# Side-chain replacements in a minibinder against a Listeria DUF4375 protein

The target is the DUF4375 domain-containing protein from Listeria welshimeri.

Target sequence: MHYEEFEQLALQLTEKYDRDEPLTDNEKLIISQYIYEDYVPSDGFLLTYLNFNPELLDFLIRTYTVLEDQDNLDLVNSFVKISKKVNREEDYSTILANLSQEDEELLEELDQAFPMGEDIEYTIHLTK

Starting binder sequence: PSPRVAAAVAILAQLQERRKSGLPDFSPEEYLSFIRQLGLPEEVAQMVLENPGDPAAMKEVRKRIRQRAERIVREAR

Predicted complex (target, then binder):
Amino acid sequence: MHYEEFEQLALQLTEKYDRDEPLTDNEKLIISQYIYEDYVPSDGFLLTYLNFNPELLDFLIRTYTVLEDQDNLDLVNSFVKISKKVNREEDYSTILANLSQEDEELLEELDQAFPMGEDIEYTIHLTK
Amino acid sequence: PSPRVAAAVAILAQLQERRKSGLPDFSPEEYLSFIRQLGLPEEVAQMVLENPGDPAAMKEVRKRIRQRAERIVREAR
């Protein structure tokens, strides 16, 4: 599967999602993967989580489960533990200042490692 | 808060606001300003000047800006 085809579809679906147009569950699997894999390298998990609908984190877990990508699934599950401690109504700098040292160190490790792998498989086949 | 901390807080807010609003990416001038305010190495400014409009380069620049601003905020608490 060519990444450019995945990216074009994911961008179109993300625009629909931003307009509150309904997406199927499979389409949410696609955009969850695209958004996190595209944004985490620059923005990190926490800012990405704060900037998008929190349901996409749940769909990302489902995406890597369906793809059988255990390495990335382990990273996402570790971030989920941090996300449960976060008050999404606070501004980002306040959330950062309140993280424990342990969670800061874990978050830095997750942000540096994600996404793992050189031949990442994409969920584009799930829409077919 | 110190001027450096205030700059870091403001820059993190702008990073978040830009993403949420779907606005176009920051201009090279905006990136250079963030780099200067955060005290990032000249190497990062060079990435902006040499690679305007290269998505991969701008992702790396944004990463460096975010990480420096985050460190400043965490060290200030």

All structures and binding effects described here are computed predictions, not measurements.

## L12->M/E70->Q/R77->P

Our model estimates that L12->M/E70->Q/R77->P diminishes binding, so the starting design remains the current lead. Binder M12 in helix 1 extends to target L96, and Q70 in helix 4 keeps the hydrogen bond to target Y92. Proline at the binder's end, however, gives up arginine's salt bridge to target E104 and contact with A97, while binder V73 leaves target S93. These losses probably outweigh the added packing.

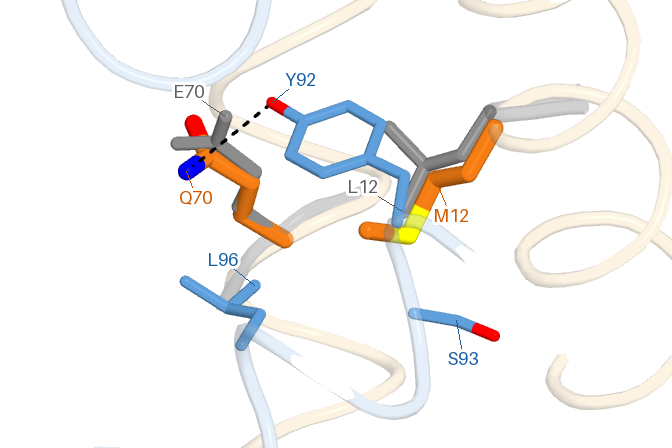
L12->M/E70->Q beside target Y92, S93 and L96, with old side chains gray, new ones orange and target residues blue. Throughout, dashed lines are the polar contacts of just the one model drawn; only those that persist from model to model count as bonds in the text.

## R19->I/E70->R/V73->L

With R19->I/E70->R/V73->L, the binder is predicted to hold the target far less firmly. The mutant cannot be placed reliably, so only the old contacts offer clues. Isoleucine cannot reproduce binder R19's salt bridge to target D43, and arginine may fit poorly where binder E70 hydrogen-bonds to target Y92.

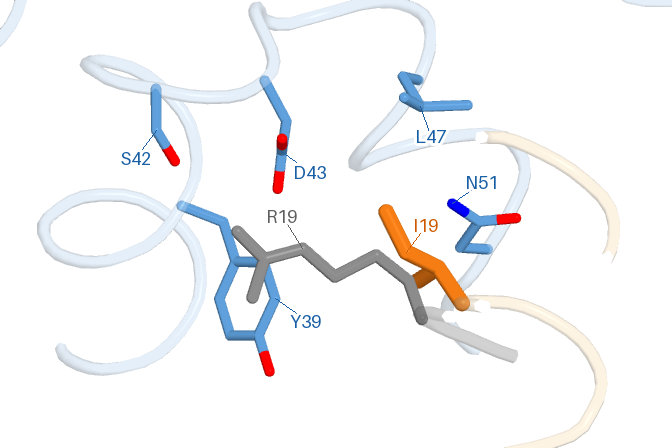
R19->I with target Y39, D43 and N51.

## Q16->R/R66->M

The modelled interaction between the target and the Q16->R/R66->M variant suffers greatly. No trustworthy bound arrangement emerges. In the current lead, Q16 lies against target L47 and Y92, while R66 in helix 4 hydrogen-bonds to the target backbone at S42 and D43. Introducing charge at the first site and removing hydrogen-bond donors at the second could both be costly.

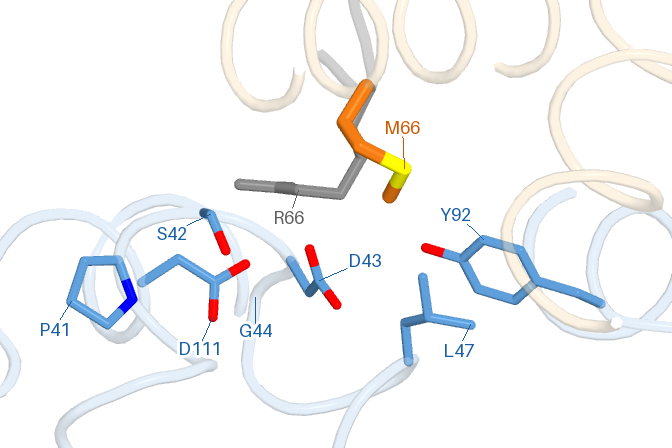
R66->M with target S42, D43 and their neighbors.

## K59->N/R77->V

Under K59->N/R77->V, predicted binding to the target is worse. Binder N59 in helix 4 still meets target S42 but loses lysine's bonds to D38. Binder V77 keeps target A97 without the salt bridge to E104, and binder R62 also parts from target D43. Poorer charge pairing across this acidic surface is a plausible cause.

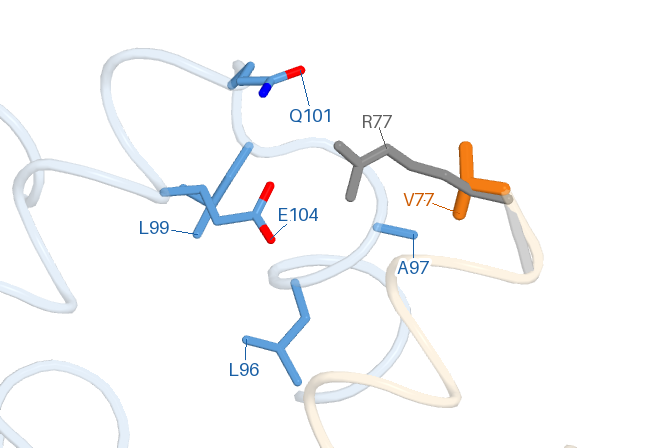
R77->V with target L96, A97 and E104.

## Q16->L/M47->L

Mutant Q16->L/M47->L has enhanced target binding in the prediction and becomes the current lead. Binder position 16, in helix 1, moves from touching target L47 and Y92 to touching L47, L50 and N51. A nonpolar side chain probably suits those target leucines better than an amide does. The binder's own residue 47, in helix 3, makes no lasting target contact before or after, though an indirect contribution remains possible.

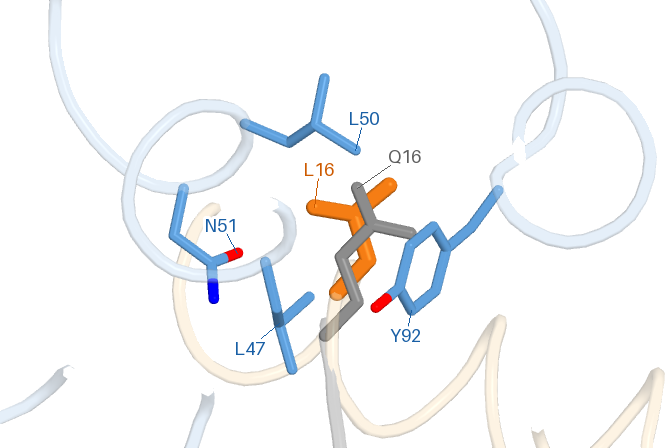
Q16->L with target L47, L50, N51 and Y92.

## L15->E/R62->Y

In comparison to the current lead, the binder carrying L15->E/R62->Y shows a loss of predicted affinity. Glutamate in helix 1 only grazes target L47, against which binder L15 rests. Tyrosine in helix 4 lies along target S42 and D43 but cannot form arginine's salt bridge, and binder R19 loses its hydrogen bond to target Y39. Either the hydrophobic or the polar losses could be responsible.

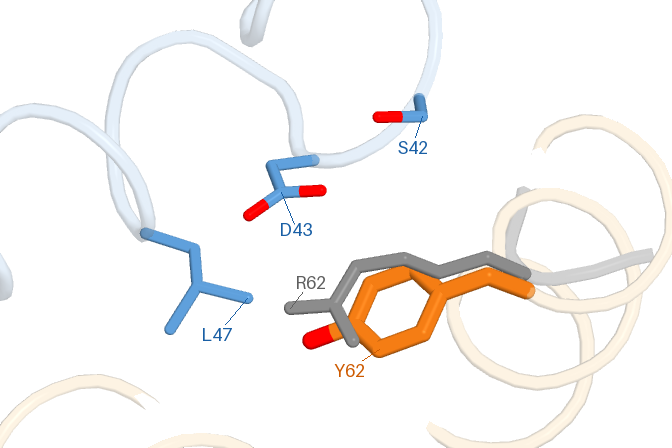
R62->Y with target S42, D43 and L47.

## L16->Q/K59->G/E70->D

Our model estimates that L16->Q/K59->G/E70->D leaves binding about the same, and the current lead stays. Binder Q16 retains only target L47, G59 abandons target D38, and the shorter D70 preserves the hydrogen bond to target Y92. Binder L15 and R19 also shed contacts, but R19 gains a hydrogen bond to target S42, and binder V73 and R74 settle against target L96. These gains may offset the losses, and the D38 salt bridge appears dispensable in this setting.

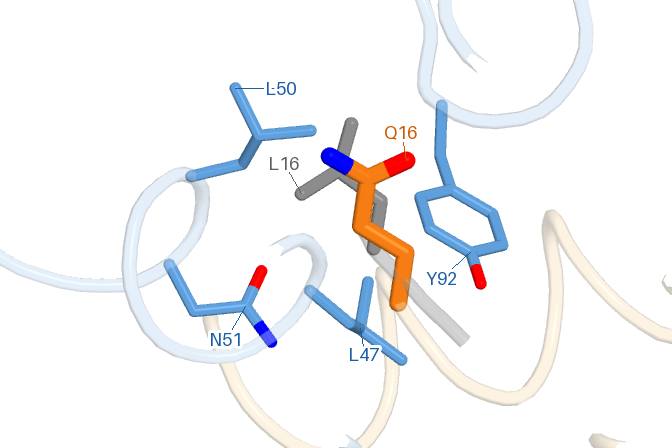
L16->Q with target L47, L50, N51 and Y92.

## L15->Y/R19->N/V73->W

With L15->Y/R19->N/V73->W, the binder is expected to hold the target much less firmly. Binder Y15 loses target L47, and N19 merely brushes target N51, without arginine's bonds to Y39 and D43. Binder W73 reaches target L96 as well as S93, but the whole binder shifts. The larger aromatic rings may not fit the original arrangement.

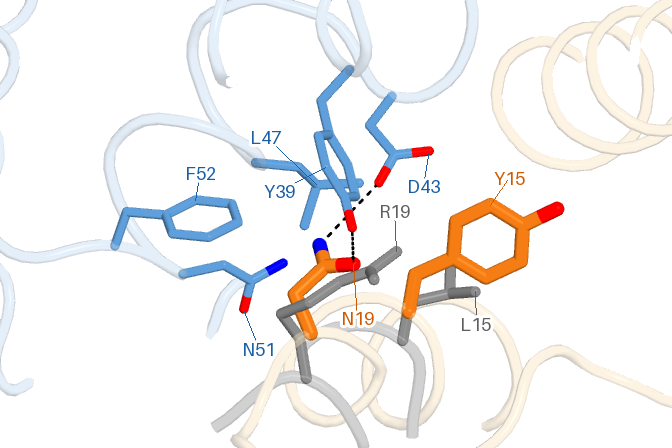
R19->N/L15->Y with target Y39, D43, L47 and N51.

## K59->R/K63->T

The computed interaction between the target and the K59->R/K63->T variant suffers severely. Despite its conserved charge, binder R59 fails to engage target D38. Nearby in helix 4, T63 trades lysine's contact with target S42 for a hydrogen bond to the P41 backbone. Binder R19 loses its hydrogen bond to target Y39, and R62 its packing against target D43. Since K59->G is tolerated in another combination, losing D38 does not readily explain so large a drop.

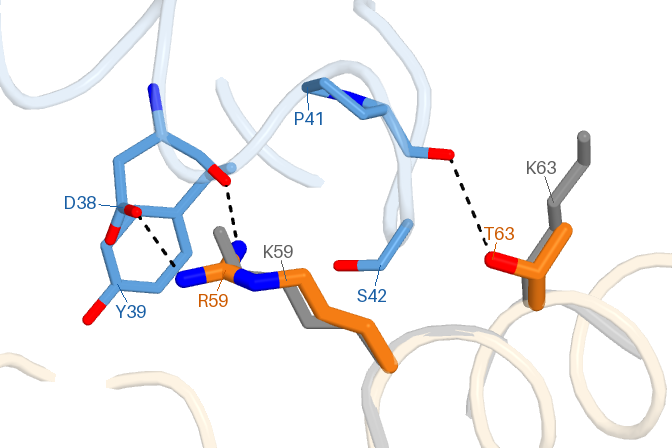
K59->R/K63->T with target D38, Y39, P41 and S42.

## R19->G/K20->R

Under R19->G/K20->R, modelled binding is better, and both helix 1 replacements enter the current lead. Glycine surrenders the bonds to target Y39 and D43. However, where binder K20 only skims the surface, R20 rests against target N51 and hydrogen-bonds to the backbone of L50 and R88. Arginine's guanidinium group can bridge several carbonyls, which may compensate both for the lost bonds and for the positive charge of target R88 nearby.

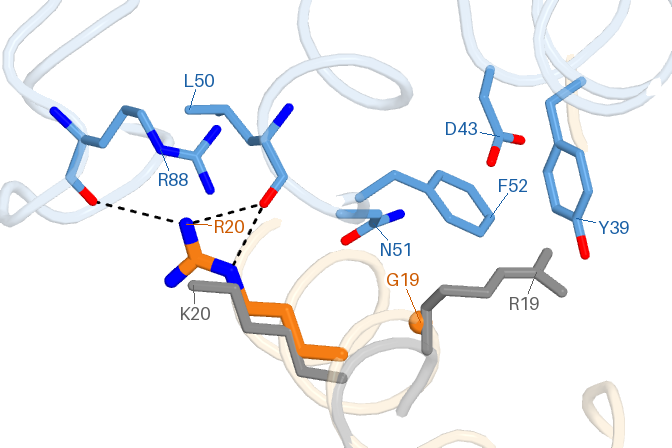
R19->G/K20->R with target Y39, D43, L50, N51 and R88.

## V9->I/D25->N/I65->V

Mutant V9->I/D25->N/I65->V shows enhanced binding in the model, and all three replacements carry forward into the current lead. Binder I9 in helix 1 touches target S93 just as valine does. Binder positions 25, in a loop, and 65, in helix 4, have no persistent target contact, and R62 loses its packing against target D43. The contacts do not explain this gain.

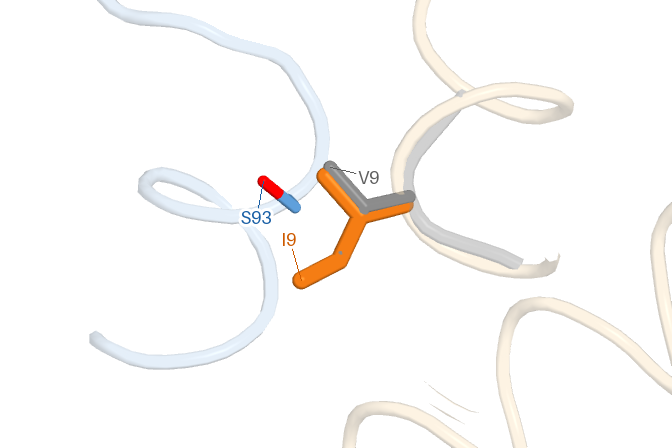
V9->I with target S93.

## R62->Y/R74->N

Compared with the current lead, the binder carrying R62->Y/R74->N shows a large loss of predicted affinity. Helix 4 forfeits salt bridges from R62 to target D43 and from R74 to target E104 and E108. Binder Y62 meets only target S42, N74 disengages, and the binder shifts, with R20 losing its bond to target R88. The replaced arginines probably help position the helix between separate acidic patches.

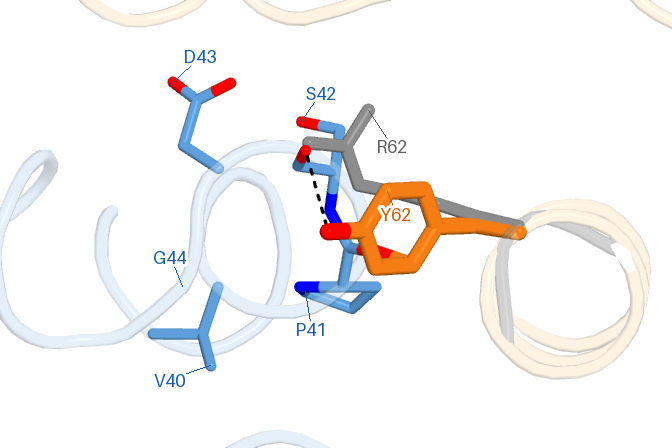
R62->Y with target S42 and D43, the old binder superimposed on the new pose.

## R66->M/R74->M

Our model estimates that R66->M/R74->M sharply diminishes binding. Both methionines stay at the interface, M66 against target D43 and L47, and M74 against target L96 and E104. Yet binder R66's hydrogen bonds to the target backbone and R74's salt bridges disappear. Nonpolar contact seems a poor substitute, although the cost cannot be divided between the positions.

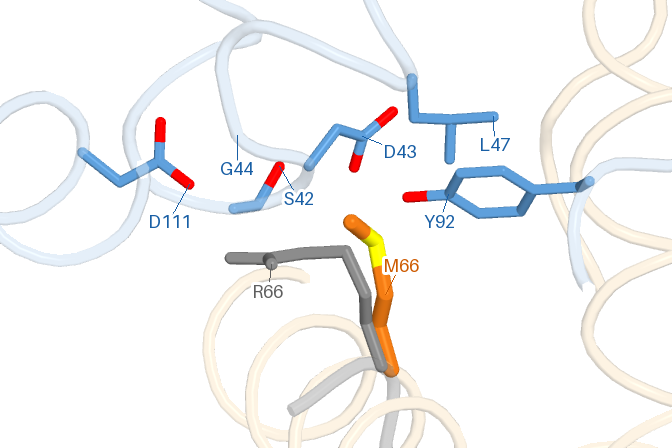
R66->M with target S42, D43 and L47.

## L16->Y/R74->W

With L16->Y/R74->W, the binder holds the target less firmly in the prediction. Binder Y16 keeps leucine's partners, but L15 leaves target L47 and binder R20 loses its bonds to the target backbone, suggesting that the ring disturbs its neighbors. Binder W74 covers target L96, L99 and E104 without salt bridges. A new hydrogen bond from binder R77 to the backbone of target L99 apparently cannot make up the difference.

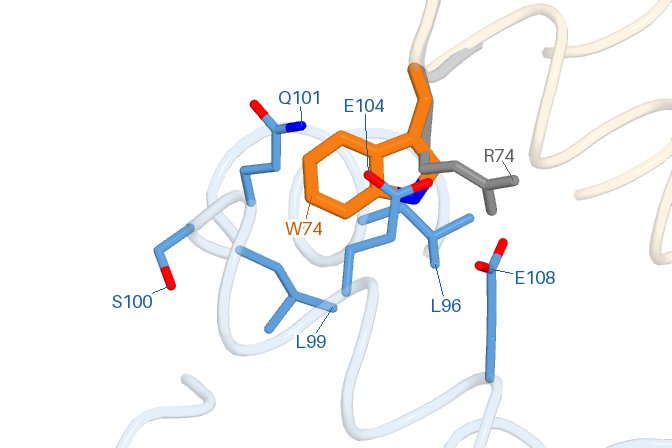
R74->W with target L96, L99, E104 and E108.

## A6->K/L16->Q/V65->I

The predicted interaction between the target and the A6->K/L16->Q/V65->I variant suffers. Binder positions 6, in helix 1, and 65 form no stable target contacts. Binder Q16 keeps target L47 and Y92 but loses L50, whose backbone bond to binder R20 also disappears. This is consistent with a preference for leucine at 16, though the same reversal accompanies an unchanged outcome earlier, and the other replacements may matter.

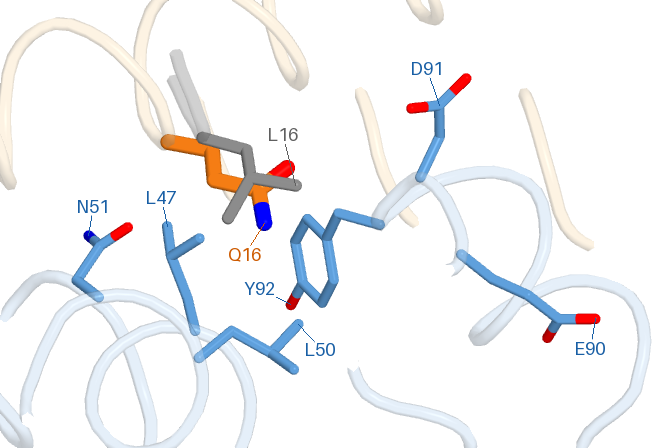
L16->Q with target L47, L50 and Y92.

## L15->S/R20->W

Under L15->S/R20->W, computed binding is worse. Small, polar serine makes only glancing contact with target L47 and N51. Tryptophan exchanges arginine's bonds to the target backbone for a hydrogen bond to Y39 and packing against Y39 and F52, and the binder moves. The new aromatic contacts seem not to repay what helix 1 loses.

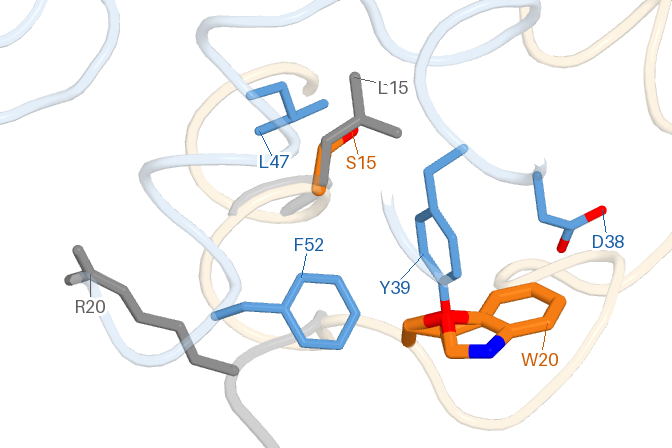
R20->W/L15->S with target Y39, L47 and F52, the old binder superimposed on the new pose.

## R20->I/R77->P

Mutant R20->I/R77->P has diminished target binding in the model. Binder I20 has no side-chain donor for the backbone of target L50 and R88, and scarcely reaches D18, Y39 and F52. Proline removes binder R77's links to target L96, A97 and E104. Binder L16 picks up target N51, but the loss of polar anchors likely dominates.

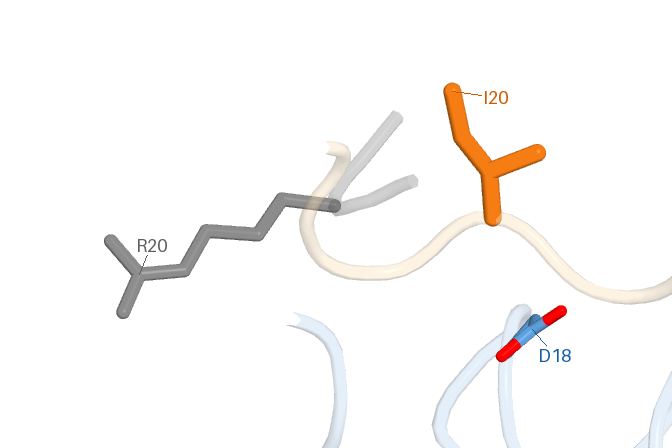
R20->I with target D18, the old binder superimposed on the new pose.

## L16->F/R20->H

Relative to the current lead, the binder carrying L16->F/R20->H shows a steep loss of expected affinity. Binder F16 keeps target L47 and L50 and swaps Y92 for N51, while binder L15 loses target L47, as it does alongside Y16. Binder H20 forms a backbone hydrogen bond to target N51 in place of arginine's bonds to L50 and R88. Aromatic bulk at 16 and shorter reach at 20 may compound each other.

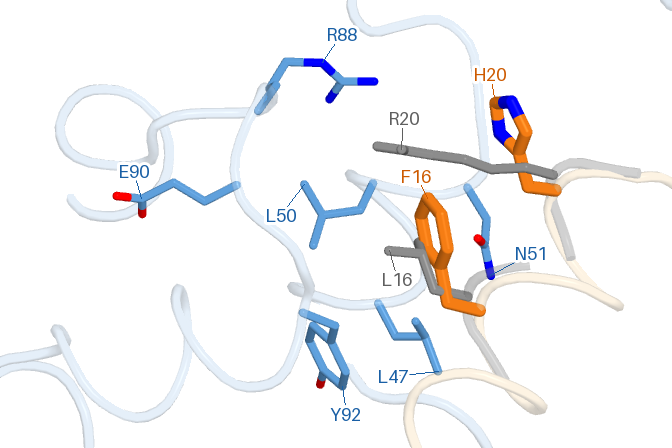
L16->F/R20->H with target L47, L50, N51, R88 and Y92.

## V9->I/Q16->L/R19->G/K20->R/D25->N/M47->L/I65->V

The best design overall combines these replacements. It is predicted to bind far better than the starting design, and its interface is modelled with confidence.

Final binder sequence: PSPRVAAAIAILAQLLERGRSGLPNFSPEEYLSFIRQLGLPEEVAQLVLENPGDPAAMKEVRKRVRQRAERIVREAR

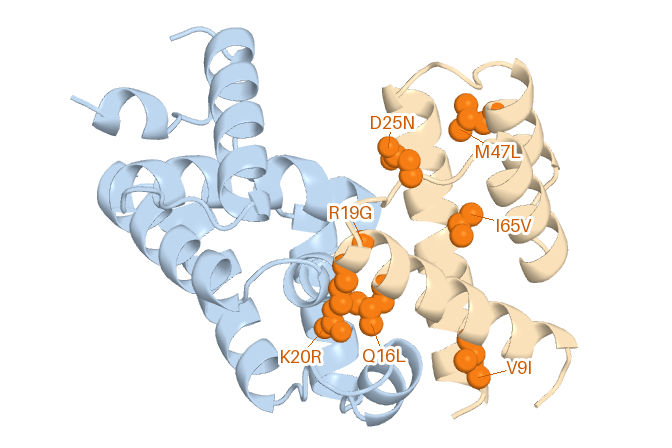
The final complex, with the target pale blue, the binder pale orange and side chains that differ from the start as orange spheres.

The predictions favor a binder whose helices 1 and 4 supply different chemistry, although each preference is inferred from replacements made in combination. On helix 1, they favor leucines at 15 and 16 against the patch formed by target L47, L50 and Y92, supported by binder L12 on target Y92 and binder I9 on target S93. Arginine at 20 supplies long-reaching hydrogen-bond donors for the target backbone, and with it present, binder position 19 can be glycine.

Along helix 4 and the tail, the predictions favor arginines: binder R62 for target D43, R66 for the target backbone at S42 and D43, R74 for target E104 and E108, and R77 for target E104. Binder K63 and V73 add packing, and E70 hydrogen-bonds to target Y92. Aspartate at 70 and glycine at 59 are tolerated in one combination.

The changes to avoid, according to the predictions, are neutral substitutes for these interface arginines, aromatic rings at binder positions 15 and 16, polar side chains at 15, proline at 77, and the seemingly mild pairing K59->R/K63->T.